# Nanobody edits against a Fibrobacter SpoVG family protein

The target was a SpoVG family protein from Fibrobacter, possibly a single domain of it.

Target sequence: MMDGIPLSVSVKPVRTMGDVLGFATADVGGIVRLRSIRVRQTPTGRIYAEFPHVPGGRNGDYYHALDSRFAFRLDRACAAAYRQAIAEEAERKNYTEQP

Starting nanobody (numbered sequentially, like the target): EVQLVESGGGLVQPGGSLRLSCTASGMIDGINAMGWYRQAPGNQRELAATIIINGYIYYADSVKGRFTISRDKNTVYLQMNSLKPEDTAVYYCHLEKVGEGDDDKPYWGQGTQVTVSS

This is the structural model for those sequences.
């Protein structure tokens, strides 16, 4: 069926934040850019997008998806972008490291 | 097709140790998570320990400090120390493979019995 608004995601991996795999930037419809999305992983292996939270103990996101189909698409896009980013990082290291 | 080959279960007295191992073979383009779940009689299968894609480790609270998970490529190990009767269960190797298309694919071992009996 129609997958809805075009979605383009890139992820910057991190290695020092536990189960936070990286941070995503998502371009939605070519109109809005969402930043600071955390890409996290559950113990069972599911990779998902966590919207940025208001700091200081407040219970709220700066923004979030209202549509569950979009949220699911974003999760999958973040997972794919993360895997692509770590594959590219590994390839670059193989070319630039001296034996 | 991925296959998981487990070893290391058995019968042990309380306070004893066992080391489980599990090797994944076949076509594996990527591993999202690999680890161990367990199921005691009458209970649901529960996480014991897992290593996720970036190397971060989860432990169930009930095993922290006593169990140590480690991974070498496609093999995962579970060192189980200070075993208690409550650890008696079937232990299942779990692997979540990066899937094709929309979904990642879980794989399970056939399970190995660990029995801790005084």

All structures and binding effects were computed rather than measured.

1. With D104E, the binder was predicted to bind far less tightly than the starting design, which served as the template. D104, in CDR3, had formed a salt bridge with target R83, whereas the mutant could not be placed reliably on the target. Glutamate keeps the charge but adds a methylene, so the longer reach may have suited this pairing poorly.

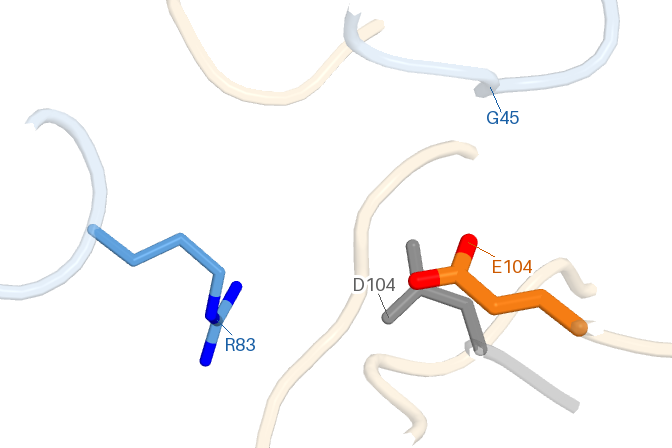
D104E near target G45 and R83, with the old side chain gray, the new one orange and target residues blue. In every panel, a dashed line is a polar contact in that particular model; the text counts only contacts that most of the models share.

2. For the binder carrying T50I, predicted association was strongly disfavored relative to the template. T50, in CDR2, had rested against target P43, and no dependable binding arrangement emerged for the mutant. Isoleucine replaces the hydroxyl with a larger hydrocarbon branch, which suggested that this spot had little spare room or needed a polar group.

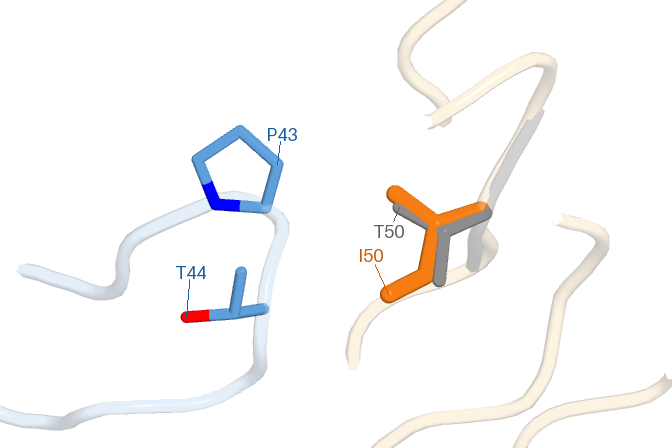
T50I laid onto the template's pose, with target P43 and T44.

3. I52L improved predicted binding, and the mutant became the template. In CDR2, I52 had lain against target D19 and Q41; leucine kept these contacts and also reached P43. Binder I53 gained contact with target I47, while binder Y58 lost its contact with T42 and its hydrogen bond to the Q41 backbone. Leucine branches farther from the main chain than isoleucine, which probably gave a better fit at the same size.

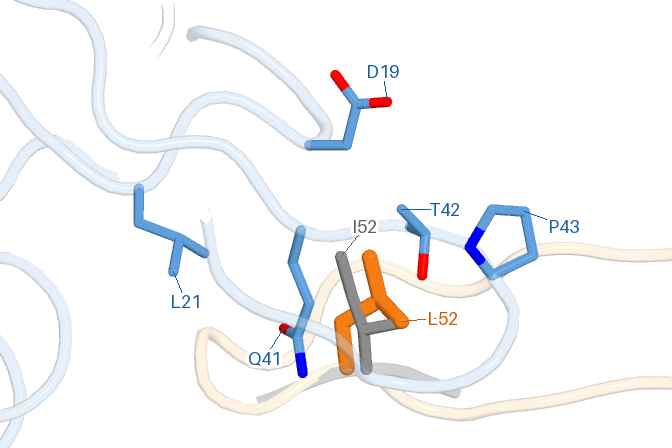
I52L with target D19, L21, Q41, T42 and P43.

4. With N54Q, the modelled binder held the target much less tightly. N54, in CDR2, had hydrogen-bonded to the backbone of target G18 and leaned on L21, but the mutant's position was uncertain. Glutamine offers the same amide on a longer stem, so it may have overshot a backbone partner that asparagine met comfortably.

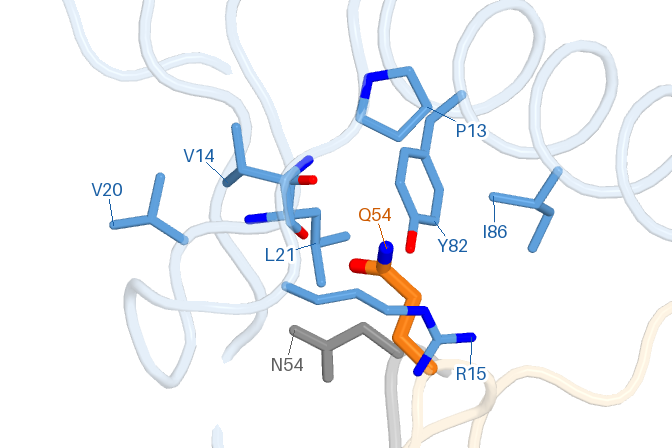
N54Q laid onto the template's pose, with target residues including V20, L21, Y82 and I86.

5. For the binder carrying E96Y, computed association was disfavored relative to the template. E96, in CDR3, had touched target G45, and tyrosine extended this contact to R46. Binder D103 gained a salt bridge with target R76, while binder I53 lost touch with R83. These contacts did not clearly explain the decline, although a bulky ring may have been awkward beside the target backbone.

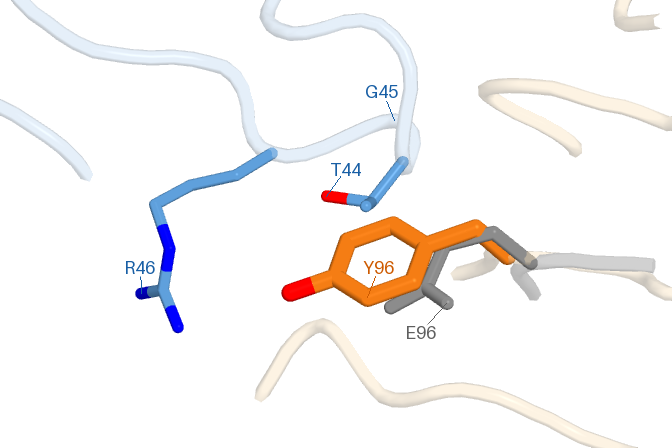
E96Y with target T44, G45 and R46.

6. L52A sharply weakened predicted binding. Leucine had spanned target D19, Q41 and P43, and with alanine there was no credible placement of the binder. A lone methyl group presumably could not fill the space among these residues.

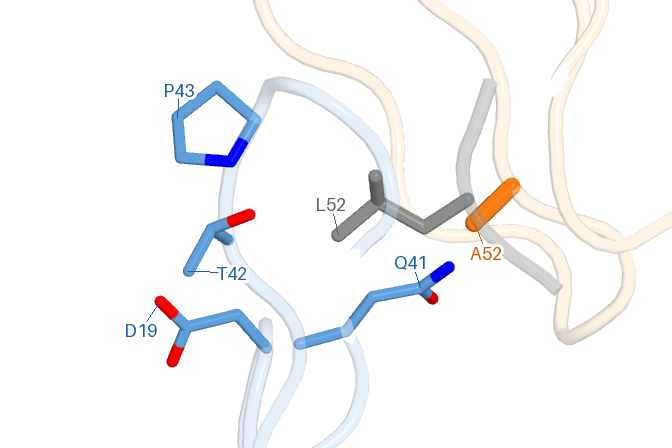
L52A laid onto the template's pose, with target D19, Q41, T42 and P43.

7. With I53T, the binder was expected to bind far less tightly. I53, in CDR2, had nestled among target L21, Q41, I47, Y82, R83 and I86, with its backbone hydrogen-bonded to Q41. The mutant's orientation remained unresolved. Threonine is also branched, but it is smaller and would bring a hydroxyl into a largely hydrophobic pocket, which likely accounted for the loss.

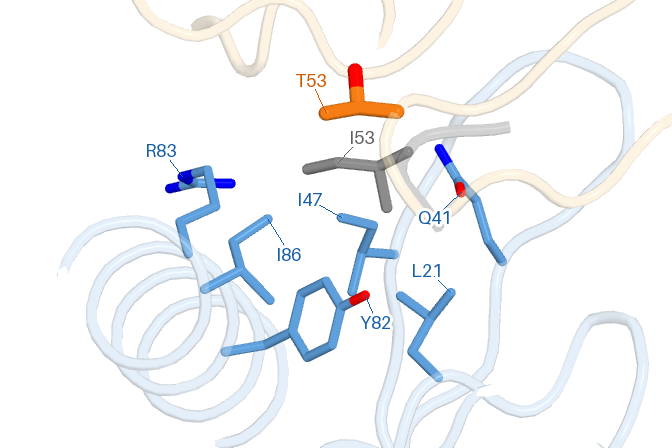
I53T laid onto the template's pose, with target L21, Q41, I47, Y82, R83 and I86.

8. For the binder carrying Y58N, predicted association was on par with the template, which was retained. Y58, in CDR2, lay against target P43, and asparagine did likewise. Binder T50 exchanged its packing against P43 for a hydrogen bond to that residue's backbone. The aromatic ring at position 58 therefore seemed dispensable in this background.

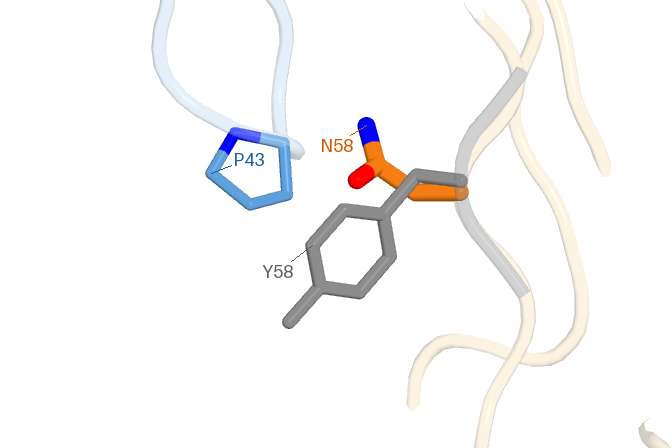
Y58N with target P43.

9. Y56R weakened computed binding relative to the template. Arginine, like the CDR2 tyrosine it replaced, touched target G18 and D19, but it formed no salt bridge with the aspartate. Nearby, binder T50 lost contact with P43, L52 with D19, and N54 its hydrogen bond to the G18 backbone. A new backbone hydrogen bond from binder G101 to target R76 evidently did not compensate. The flexible chain may have braced CDR2 less well than a ring.

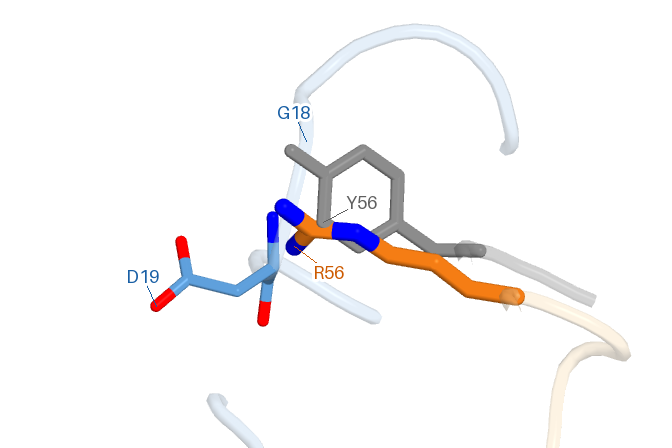
Y56R with target G18 and D19.

10. With L52S, predicted binding was much looser. The model could not settle on a complex once the leucine lying against target D19, Q41 and P43 was replaced. Serine can form hydrogen bonds, but like alanine it was probably too small to stand in for that nonpolar surface.

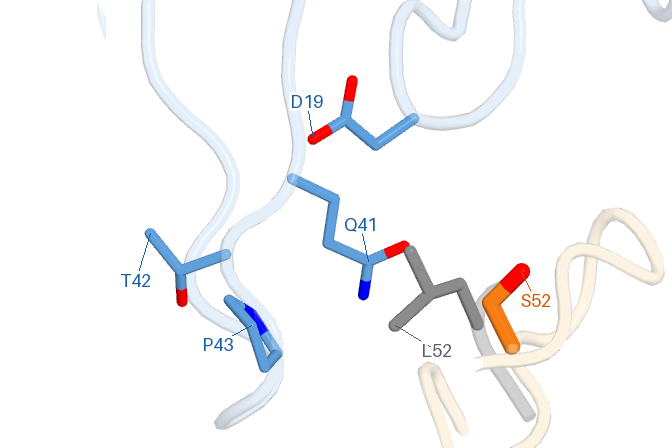
L52S laid onto the template's pose, with target D19, Q41, T42 and P43.

11. For the binder carrying Y56Q, modelled association was disfavored relative to the template. Glutamine kept tyrosine's contact with target G18 but not with D19. As with arginine, binder T50, L52 and N54 lost their links to P43, D19 and G18 respectively, and binder G101 gained a backbone hydrogen bond to R76. The same pattern from a charged and a neutral residue pointed to loss of the tyrosine as the common cause.

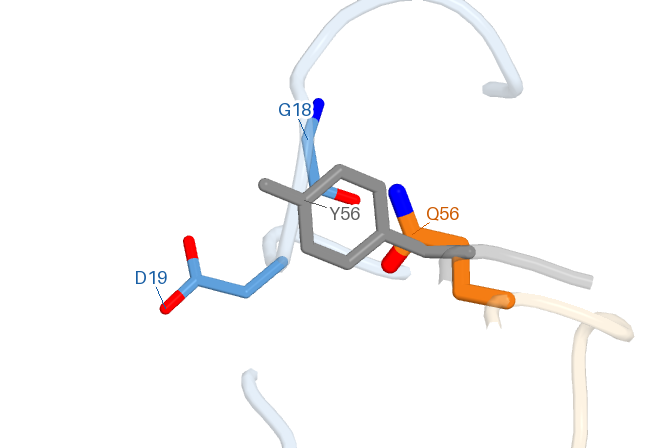
Y56Q with target G18 and D19.

12. L52Q caused a steep fall in predicted binding. Leucine's contacts with target D19, Q41 and P43 gave way to a complex too uncertain to interpret. Glutamine is close to leucine in size, so bulk alone seemed insufficient, and the position probably required a nonpolar side chain as well.

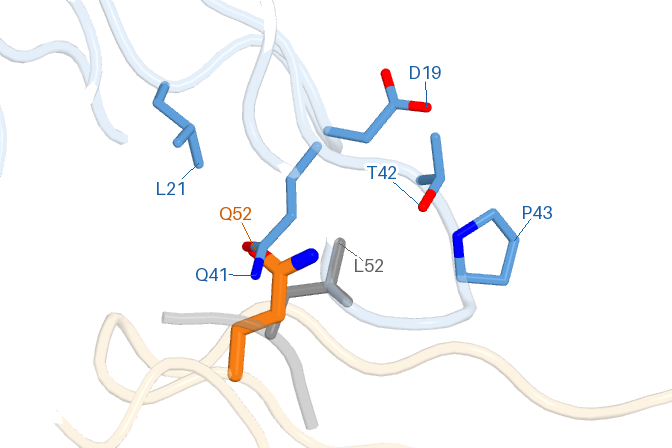
L52Q laid onto the template's pose, with target D19, L21, Q41, T42 and P43.

13. With Y56F, the binder was predicted to bind about as tightly as the template, and the edit was not kept. Phenylalanine covered target G18 and D19 as tyrosine had, with no changes elsewhere. Together with the arginine and glutamine mutants, this suggested that the ring mattered and its hydroxyl added little.

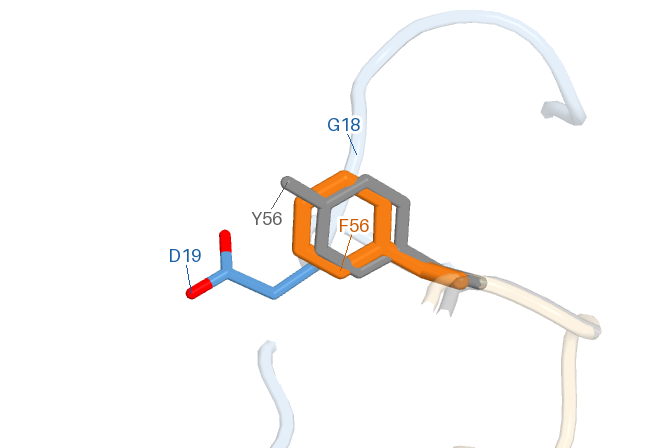
Y56F with target G18 and D19.

14. For the binder carrying L52D, computed association was heavily disfavored. No trustworthy arrangement replaced the one in which leucine met target D19, Q41 and P43. Aspartate branches like leucine, but it would remove hydrophobic surface, as the other polar replacements did, and might also be repelled by D19.

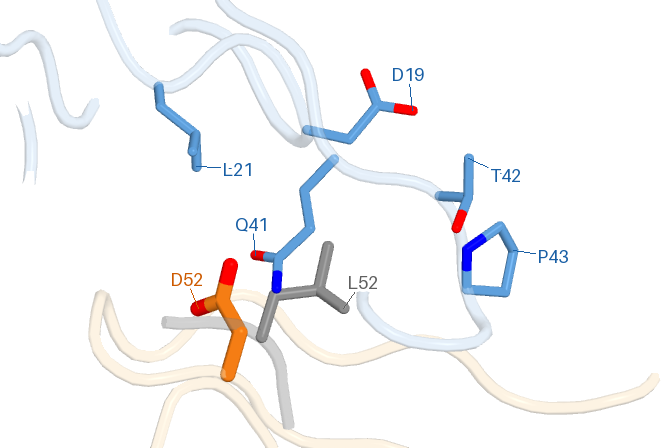
L52D laid onto the template's pose, with target D19, L21, Q41, T42 and P43.

15. E96N improved predicted binding, and this mutant, which also carried I52L, became the template. Asparagine kept glutamate's contact with target G45 and added a hydrogen bond to the T44 backbone. Binder T50 gained a hydrogen bond to the P43 backbone, while I53 lost contact with R83. A short, neutral amide can donate hydrogen bonds where a carboxylate cannot, and it probably suited this stretch of backbone better than glutamate or the bulky tyrosine.

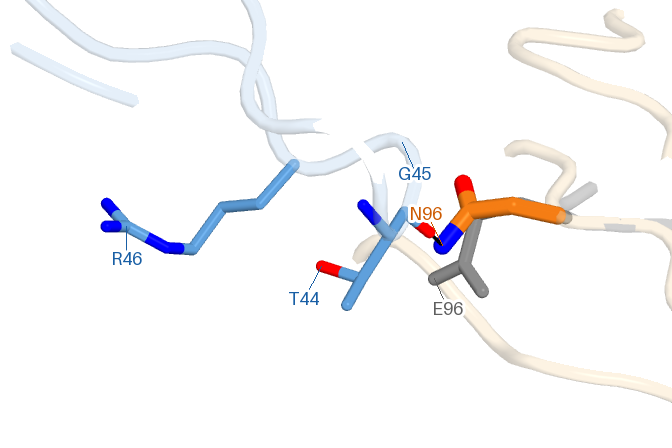
E96N with target T44, G45 and R46.

16. With D104E, now made on the new template, the binder was expected to bind about as tightly, and aspartate was retained. Here D104 had hydrogen-bonded to the backbone of target I47 and formed a salt bridge with R76; glutamate instead rested against R46. The contacts did not explain why this exchange cost so little. Since the same edit had been very damaging in the starting design, its effect apparently depended on the rest of the binder.

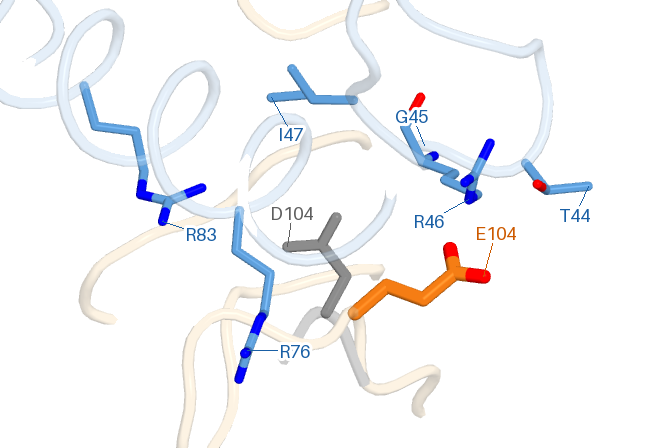
D104E with target T44, G45, R46, I47, R76 and R83.

17. For the binder carrying D103E, predicted association was on par with the template, which stayed unchanged. D103, in CDR3, had only grazed target F72 and R76, and glutamate made no consistent contact. Binder T50 lost its hydrogen bond to the P43 backbone with little apparent cost. Position 103 seemed peripheral to the interface.

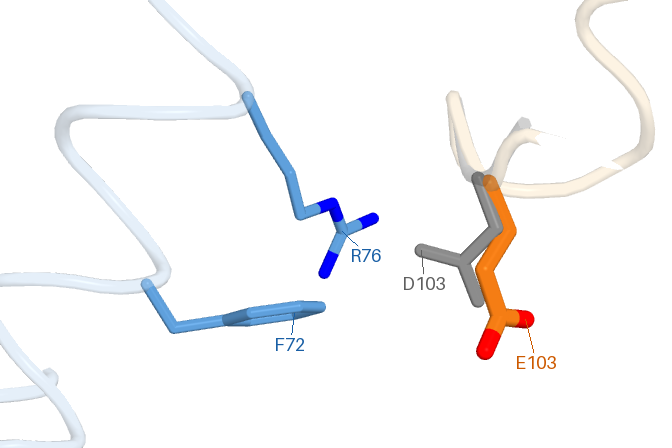
D103E with target F72 and R76.

The best design carried I52L and E96N. It was predicted to bind far better than the starting nanobody, although its modelled interface was only moderately certain.

Final sequence: EVQLVESGGGLVQPGGSLRLSCTASGMIDGINAMGWYRQAPGNQRELAATILINGYIYYADSVKGRFTISRDKNTVYLQMNSLKPEDTAVYYCHLNKVGEGDDDKPYWGQGTQVTVSS

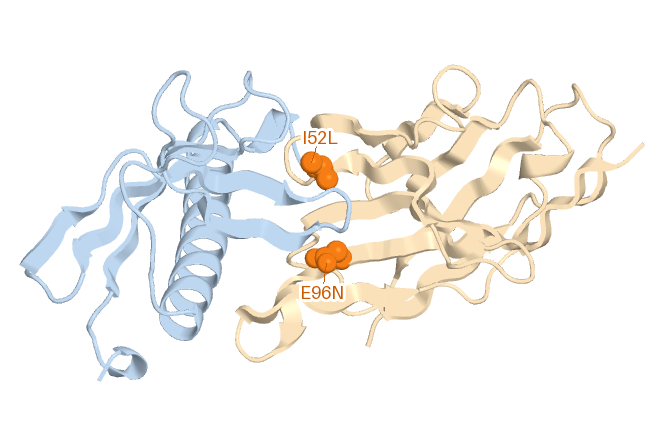
The final complex, with the target pale blue, the binder pale orange and the side chains that differ from the start as orange spheres.

The predictions favored an interface carried mainly by the binder's CDR2. They favored isoleucine at 53, in the pocket formed by target L21, Q41, Y82 and I86, and leucine at 52, against target D19 and Q41. An aromatic ring at 56, either tyrosine or phenylalanine, suited target G18 and D19. Short polar side chains were preferred along the target backbone: asparagine at 54 for G18, threonine at 50 for P43 and, in CDR3, asparagine at 96 for T44. Binder N32, L47, H94 and V98 also touched the target but were never varied.

The predictions argued against small or polar residues at 52, threonine at 53, flexible polar chains at 56, and the larger replacements tried at 50, 54 and 96. Position 58 accepted asparagine and position 103 accepted glutamate. At 104, near the target's arginines, aspartate was the safer choice, because glutamate was tolerated only in the later template.